The target was a NUDIX domain-containing protein from Niabella.

Target sequence: METGITSINLRVYGVLVNDKKQVLVSDERIYYNNLEVTKFPGGGLELGEGTIECVIRECKEEIGIDVEVIDHIYTTDFFQQSAYNPEHQIVSVYYLIKPLEPLRIHVNNGAAVYPKEVSEIFRFVDWNYFNEDVMTLPIDKVVARIMKEKYESL

Starting nanobody, numbered sequentially along the chain: DVQLVESGGGLVQPGGSLRLSCAYSGSIRGIVLMDWYRQAPGKERELVAGIIVASSRYADSTNYADSVKGRFTISRDSAKNTVYLQMNSLKPEDTAVYYCNADLAFDDLPYDYWGQGTQVTVSS

Backbone model:
């Protein structure tokens, strides 16, 4: 019965959709087990920042651009345990975001090509090809389903 | 650990119906998605239907492969920890081993459990 949870950590992600209705995803190789995953850009909330500040900072760090937060999509409303540290639980926050600068990132609507020597490769997926099957992790699949159901008219 | 037990497979004539069941037990708190997959001989395993089972305002949201829309219905009974696949208007193309899959909410690690499968054969 004892869970052993001692900490709550927030993770904040951005679902970036550009003016061409293309969704940005990251194809990554997880360094400690070589698993291949497709995720949205984002990272951990730092002390002294809000969740919107976090996603803007993470996008600047990972993609190199400024972004605008358009809407809140989803915050996980069920228990999520950290895979890395079982004493931590995670709350994941997802924002709809828009680029404030042009992105020179290729479109790939097909199978992901996972990097061998770098940690991640970004690609755009056209809206008609974007669905939960693009995403690897179950939380990201839920977010993709919400996007297709709620934001169809973007 | 999560345990998945499928049942309800069998032999049925074209146009017939079957209901598959997947009972899940064990450490079920982290399950977000429950899915049915199928694999026909010589083919890749494919998603058939999925349902969100996490305690969430999006619980019971469903997803279907185009080939089964309108014929198959996924549902669950949370009190029995069971997910169902109601399969109507069955065709020979639906012949496959059907697998239940439970997908868990870990932040950086894909982690899931599979049942052992149940055979569905649609034949005259």
């Amino acid at each position: 019965m004892e869970t052993g949870i001692t900490s709550i950590n927030l993770r904040v992600y951005g679902v970036l959709v550009n003016d061409k209705k293309q969704v940005l995803v990251s194809d990554e190789r997880i360094y400690y087990n070589n698993l291949e995953v497709t995720k949205f850009p984002g990272g951990g909330l730092e002390l002294g920042e809000g969740t919107i500040e976090c996603v803007i900072r993470e996008c600047k760090e990972e993609i190199g651009i400024d972004v605008e937060v358009i809407d809140h999509i989803y915050t996980t409303d069920f228990f999520q345990q950290s895979a890395y540290n079982p004493e931590h639980q995670i709350v994941s926050v997802y924002y709809l975001i828009k680029p404030l600068e042009p992105l020179r990132i290729h479109v790939n609507n097909g199978a992901a090509v996972y990097p061998k020597e770098v940690s991640e490769i970004f690609r755009f997926v056209d809206w008609n090809y974007f669905n939960e099957d693009v995403m690897t992790l179950p939380i990201d699949k839920v977010v993709a389903r919400i996007m297709k159901e709620k934001y169809e008219s973007l | 650990d999560v345990q998945l037990v499928e049942s309800g497979g069998g032999l049925v004539q074209p146009g017939g119906s079957l209901r598959l069941s997947c009972a899940y037990s064990g450490s079920i708190r982290g399950i977000v998605l429950m899915d049915w997959y199928r694999q026909a001989p010589g083919k890749e395993r494919e998603l058939v239907a999925g349902i969100i089972v996490a305690s969430s305002r999006y619980a019971d949201s469903t997803n279907y492969a185009d080939s089964v829309k309108g014929r198959f219905t996924i549902s669950r009974d949370s009190a029995k920890n069971t997910v169902y696949l109601q399969m109507n208007s069955l065709k020979p193309e639906d012949t496959a081993v059907y697998y239940c899959n439970a997908d868990l909410a870990f932040d950086d690690l894909p982690y899931d459990y599979w049942g052992q499968g149940t055979q569905v054969t649609v034949s005259s």

All structures and outcomes here were computed predictions, and real binding may differ.

The first mutant changed G to S at position 30 in CDR1, S to M at position 55 in CDR2, and F to G at position 106 in CDR3. G30 had no steady partner, S55 grazed the target's D77 and F78, and F106 rested against its Q81 and A83. Predicted binding was stronger, and this became the current lead. The new residues touched the target only lightly, but the binder's Y58 gained a hydrogen bond to target K150, while its D107 bonded to S82 and met Y84. The benefit may therefore have been indirect, with no single substitution clearly responsible.

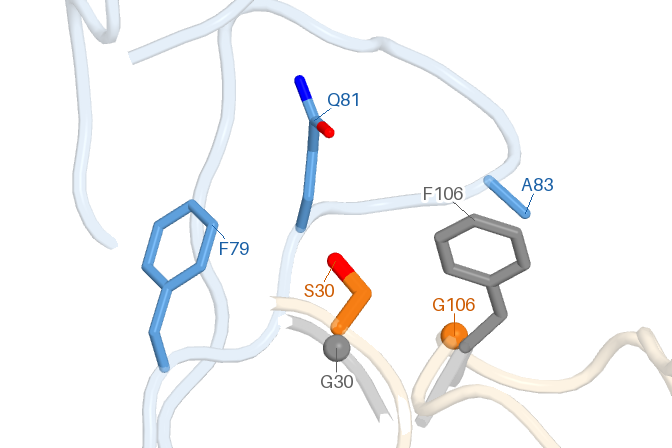
F to G at position 106 and G to S at position 30 near target F79, Q81 and A83, with old side chains gray, new ones orange and target residues blue. Here and below, any dashes link polar atoms that lie close in one sampled model; the text goes by what most predictions agree on, which may be fewer bonds.

Next came Y to Q at position 58 in CDR2, with D to F at position 107 and L to I at position 109 in CDR3. Y58 had touched target Y74, I146 and K150, D107 had a salt bridge to target R11, and L109 lay against target Y32, L35, A83 and Y84. Computed binding went down sharply. No reliable pose emerged, perhaps because a charge pair and an aromatic contact were removed together.

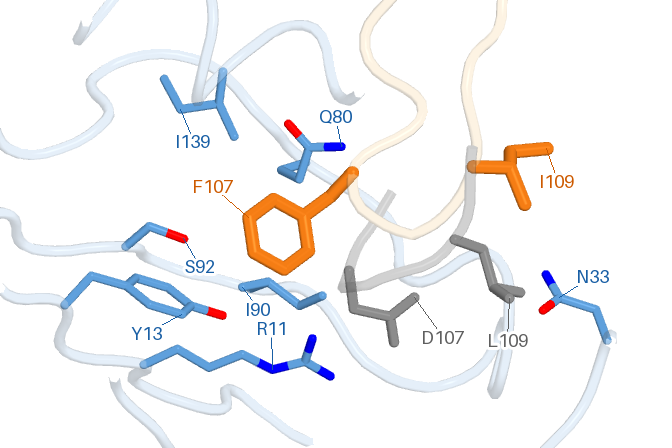
D to F at position 107 and L to I at position 109, with target R11, Y13 and I90.

In CDR1, a mutant combined S to A at position 27 with V to D at position 32. S27 had no stable contact, whereas V32 sat against the target's F78 and P138. This was expected to be a far weaker binder, and it could not be placed with confidence. Putting a charge against those nonpolar rings was the likelier cause.

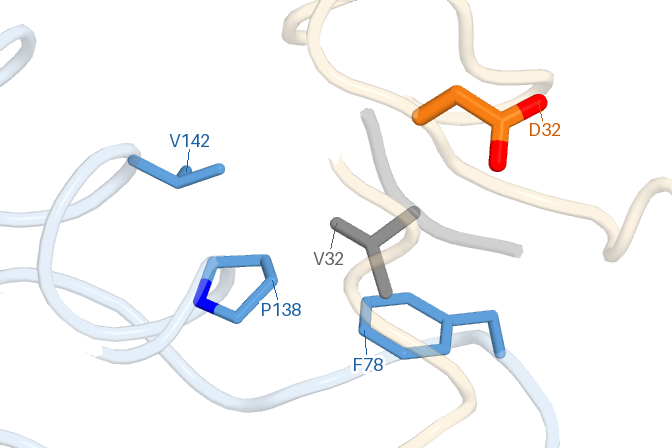
V to D at position 32, with target F78, P138 and V142.

Another mutant changed S to Y at position 27, A to R at position 105 and D to Q at position 107. S27 had no regular partner, but in CDR3, A105 fitted against target Q80 and I139, and D107 paired with target R11. Predicted binding was much weaker, leaving the pose uncertain. Arginine may have crowded the alanine's site, and neutral glutamine could not keep a salt bridge.

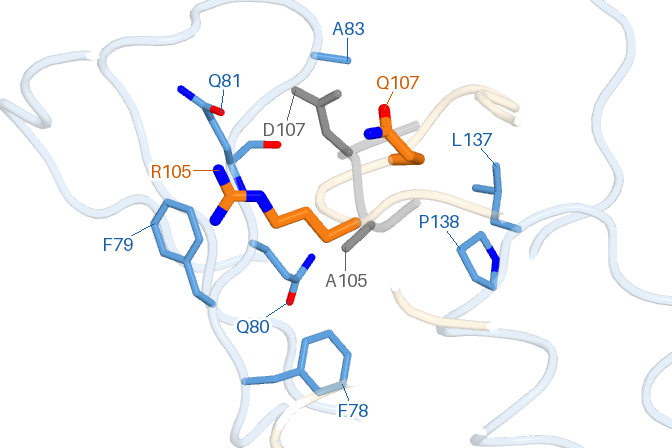
D to Q at position 107 and A to R at position 105, overlaid on the earlier pose near target F78, Q80 and P138.

A single substitution followed, D to E at position 103 in CDR3, where aspartate had leaned on the target's P138. Computed binding went up, and the mutant became the current lead. E103 kept that contact and added a salt bridge to target K141, although the binder's Y58 lost its bond to K150. The extra methylene probably brought the acid within reach of the lysine.

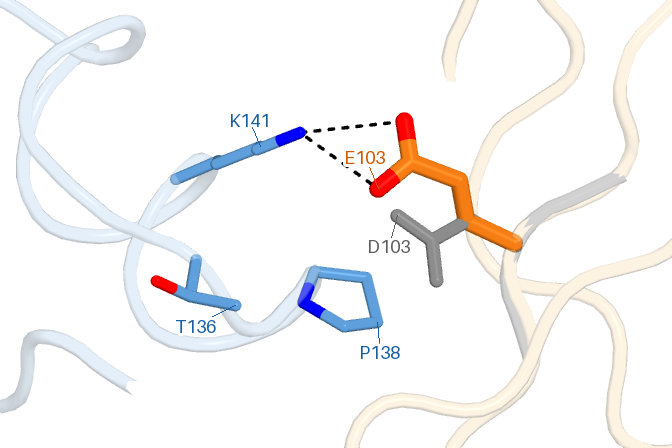
D to E at position 103, with target T136, P138 and K141.

Then came S to K at position 56, Y to E at position 58 and D to T at position 108. In CDR2, S56 had hydrogen-bonded to target Y74 and D77, and Y58 lay on target Y74 and I146. In CDR3, D108 bonded to target Y13 and formed a salt bridge with K39. Predicted binding fell steeply. Without a trustworthy pose the cause stayed open, though losing the ring at 58 or the acid at 108 was a plausible one.

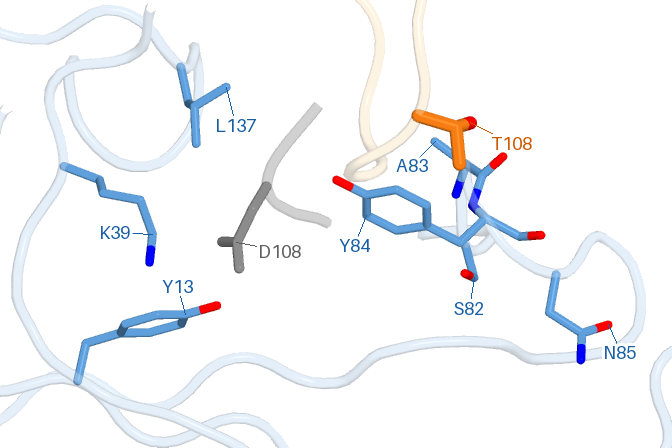
D to T at position 108, overlaid on the earlier pose near target Y13 and K39.

The next mutant carried R to Q at position 57 in CDR2, D to E at position 107 and D to T at position 108. The backbone of R57 had bonded to target D77, while the two aspartates held target R11 and K39. It was expected to be a weaker binder. The pose shifted, with Q57 bonding to D77, E107 pairing with both R11 and K39, and T108 resting on target A83. One longer acid apparently did not replace two short ones.

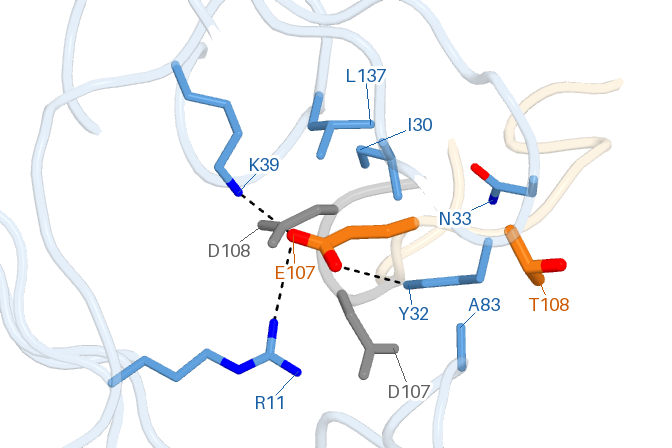
D to E at position 107 and D to T at position 108 near target R11, K39 and A83, with the old binder overlaid on the new pose.

S to P at position 56 replaced the serine that hydrogen-bonded to the target's Y74 and D77. Predicted binding was stronger, and proline was carried into the current lead. P56 simply rested against D77, and hydrogen bonds were lost both here and elsewhere, so the contacts did not explain the gain. Proline may have stiffened CDR2 in a suitable shape.

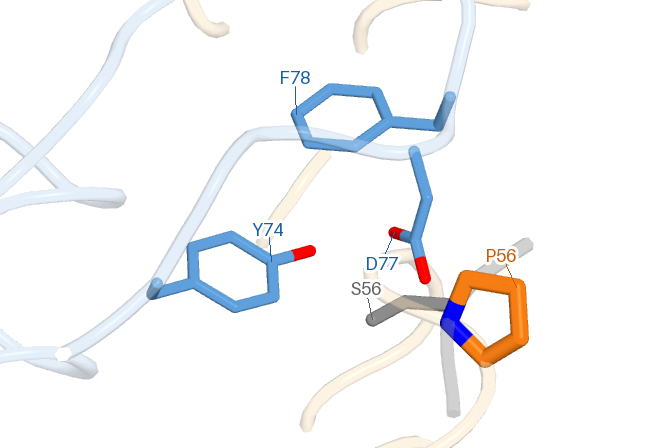
S to P at position 56, with target Y74, D77 and F78.

L to E at position 33 in CDR1 was paired with P to L at position 110 in CDR3. L33 had touched target P138 and K141, and P110 nestled among target L35, V37 and L137. Computed binding dropped a long way, and no dependable pose was found. Either substitution could have disturbed a close nonpolar fit.

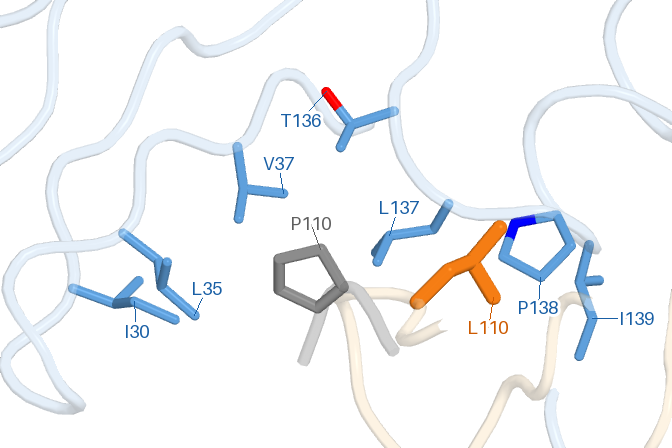
P to L at position 110, overlaid on the earlier pose near target L35, V37 and L137.

Within CDR2, M to W at position 55 accompanied Y to W at position 58. By now M55 lay against the target's Y74, F78 and V142, and Y58 against its Y74, V142 and I146. The mutant was expected to be a much weaker binder. Its placement was unresolved, but two tryptophans were probably too bulky for this shared patch.

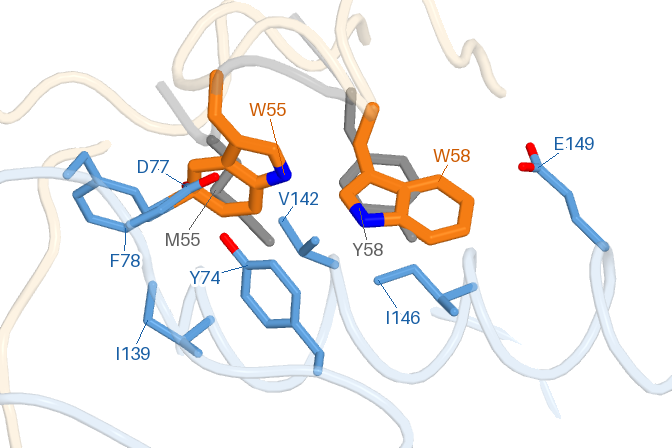
M to W at position 55 and Y to W at position 58, with target Y74, F78, V142 and I146.

Another pairing changed R to M at position 29 in CDR1 and L to V at position 109. R29 had touched target F79 and formed a salt bridge with E2, while L109 reached target Y32, A83 and Y84. Predicted binding was weaker. M29 kept only F79, V109 kept only Y32, and the neighboring binder aspartates lost some contacts. The missing charge and the shorter side chain may both have contributed.

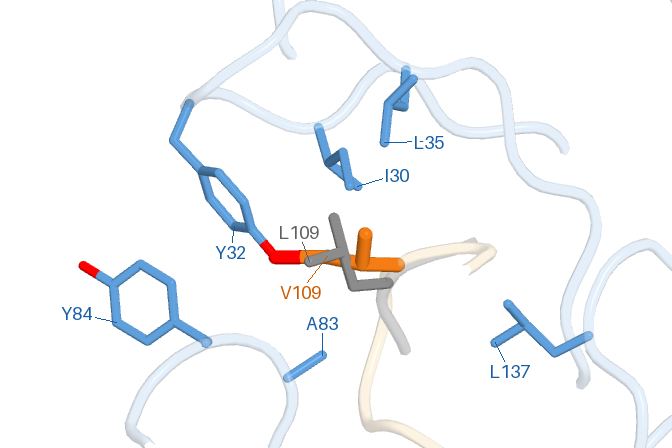
L to V at position 109, with target Y32, A83 and Y84.

Two reversions, M to S at position 55 and P to S at position 56, came with D to G at position 108. M55 had covered target Y74, F78 and V142, P56 touched target D77, and D108 engaged target Y13, K39 and L137. Computed binding went down. In a shifted pose, S56 bonded to D77, but S55 and G108 only brushed the target. Smaller residues likely left both loops less well seated.

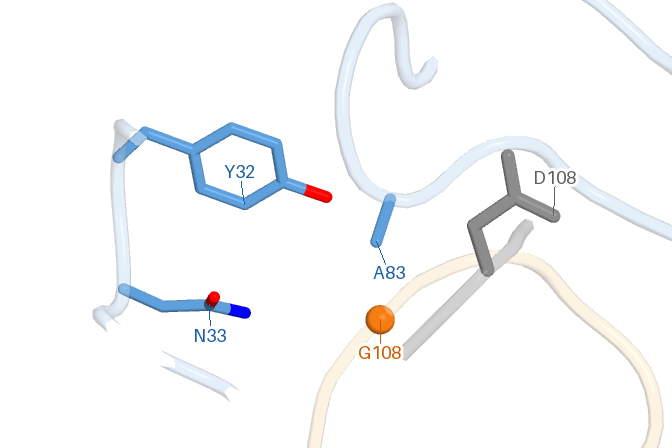
D to G at position 108 near target Y32, N33 and A83, with the old binder overlaid on the new pose.

I to T at position 28 altered a CDR1 residue with no lasting target contact. Predicted binding was essentially unchanged, and the current lead kept isoleucine. Threonine found no partner either, suggesting that this position contributed little to the interface.

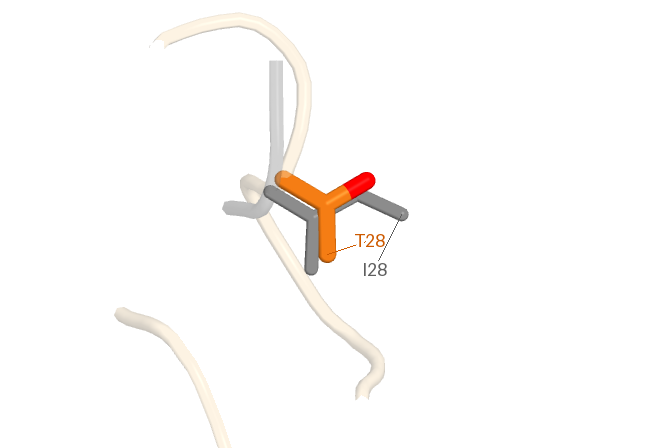
I to T at position 28, with no target residue near enough to draw.

R to E at position 57 was then combined with Y to L at position 111 in CDR3. R57 now only grazed target D77, and Y111 had no steady contact. This mutant was expected to be a stronger binder and became the current lead. E57 had no stable partner and L111 brushed target A83, while the binder's L109 and P110 both gained contact with target I30, and its R29 lost the bridge to E2. CDR3 may have settled more closely, though neither substitution was tested alone.

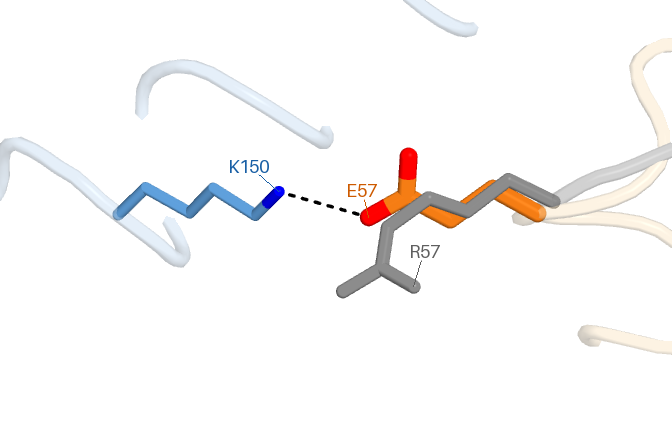
R to E at position 57, with target K150.

A further mutant changed P to K at position 56, D to Y at position 107 and P to L at position 110. P56 had touched target D77, D107 engaged target R11, S82, Y84 and I90, and P110 sat among target I30, L35, V37 and L137. Predicted binding was far weaker. K56 made a backbone bond to D77, Y107 traded the R11 salt bridge for a hydrogen bond, and L110 retained only L35 and L137. The binder's D108 also lost its bridge to R11, so lost charge pairing probably played a part.

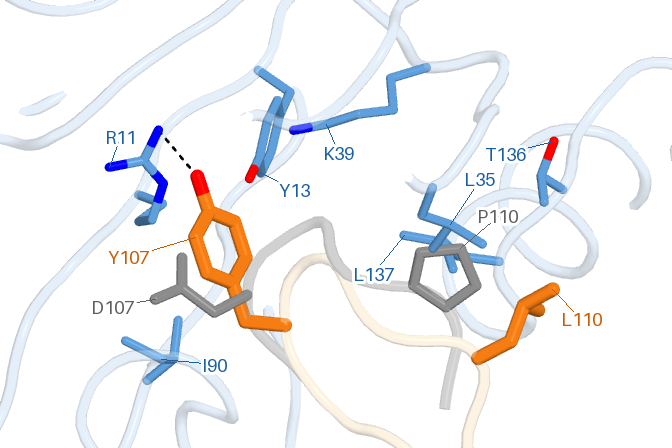
D to Y at position 107 and P to L at position 110, with target R11, L35, I90 and L137.

A to V at position 54 enlarged a CDR2 residue that sat against the target's F78. Computed binding went down by a wide margin. V54 still touched F78, but the binder's P56 lost contact with target D77, its Y58 with Y74, and its S30 with the backbone of Q81. The branched side chain seemed to act as a wedge where only a small one fitted.

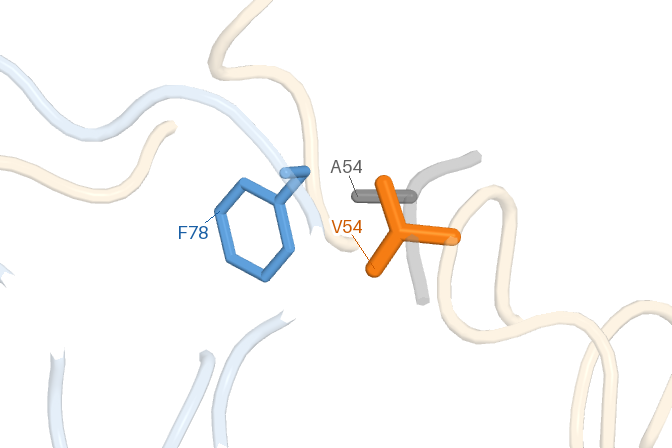
A to V at position 54, with target F78.

The best design overall was the lead carrying S30, M55, P56, E57, E103, G106 and L111. Its interface was confidently modelled, and its predicted binding was far stronger than that of the starting nanobody.

Final sequence: DVQLVESGGGLVQPGGSLRLSCAYSGSIRSIVLMDWYRQAPGKERELVAGIIVAMPEYADSTNYADSVKGRFTISRDSAKNTVYLQMNSLKPEDTAVYYCNAELAGDDLPLDYWGQGTQVTVSS

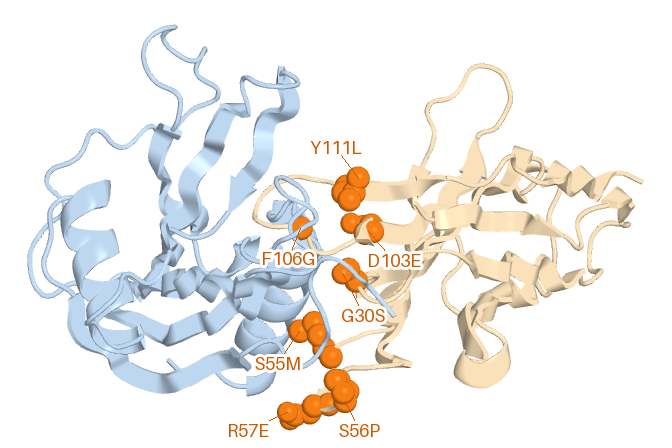
The final complex, with the target pale blue, the binder pale orange and side chains that differ from the start as orange spheres.

Against this target, the predictions favored an acidic CDR3 with closely fitted nonpolar neighbors. Aspartates at binder positions 107 and 108 served the target's R11, Y13, K39 and S82, and the longer glutamate at 103 reached its K141. Around them, the binder did best with a small alanine at 105, and with leucine at 109 and proline at 110 against the patch formed by target I30, L35, V37, Y84 and L137.

The surface around target Y74, F78, P138 and V142 favored nonpolar side chains of matched size: the binder's V32, L33, A54, M55 and Y58, with proline at 56. The predictions argued against enlarging position 54 and, less certainly because those substitutions came in groups, against charges at 32, 33 or 58, paired tryptophans in CDR2, leucine at 110, and giving up either aspartate at 107 or 108.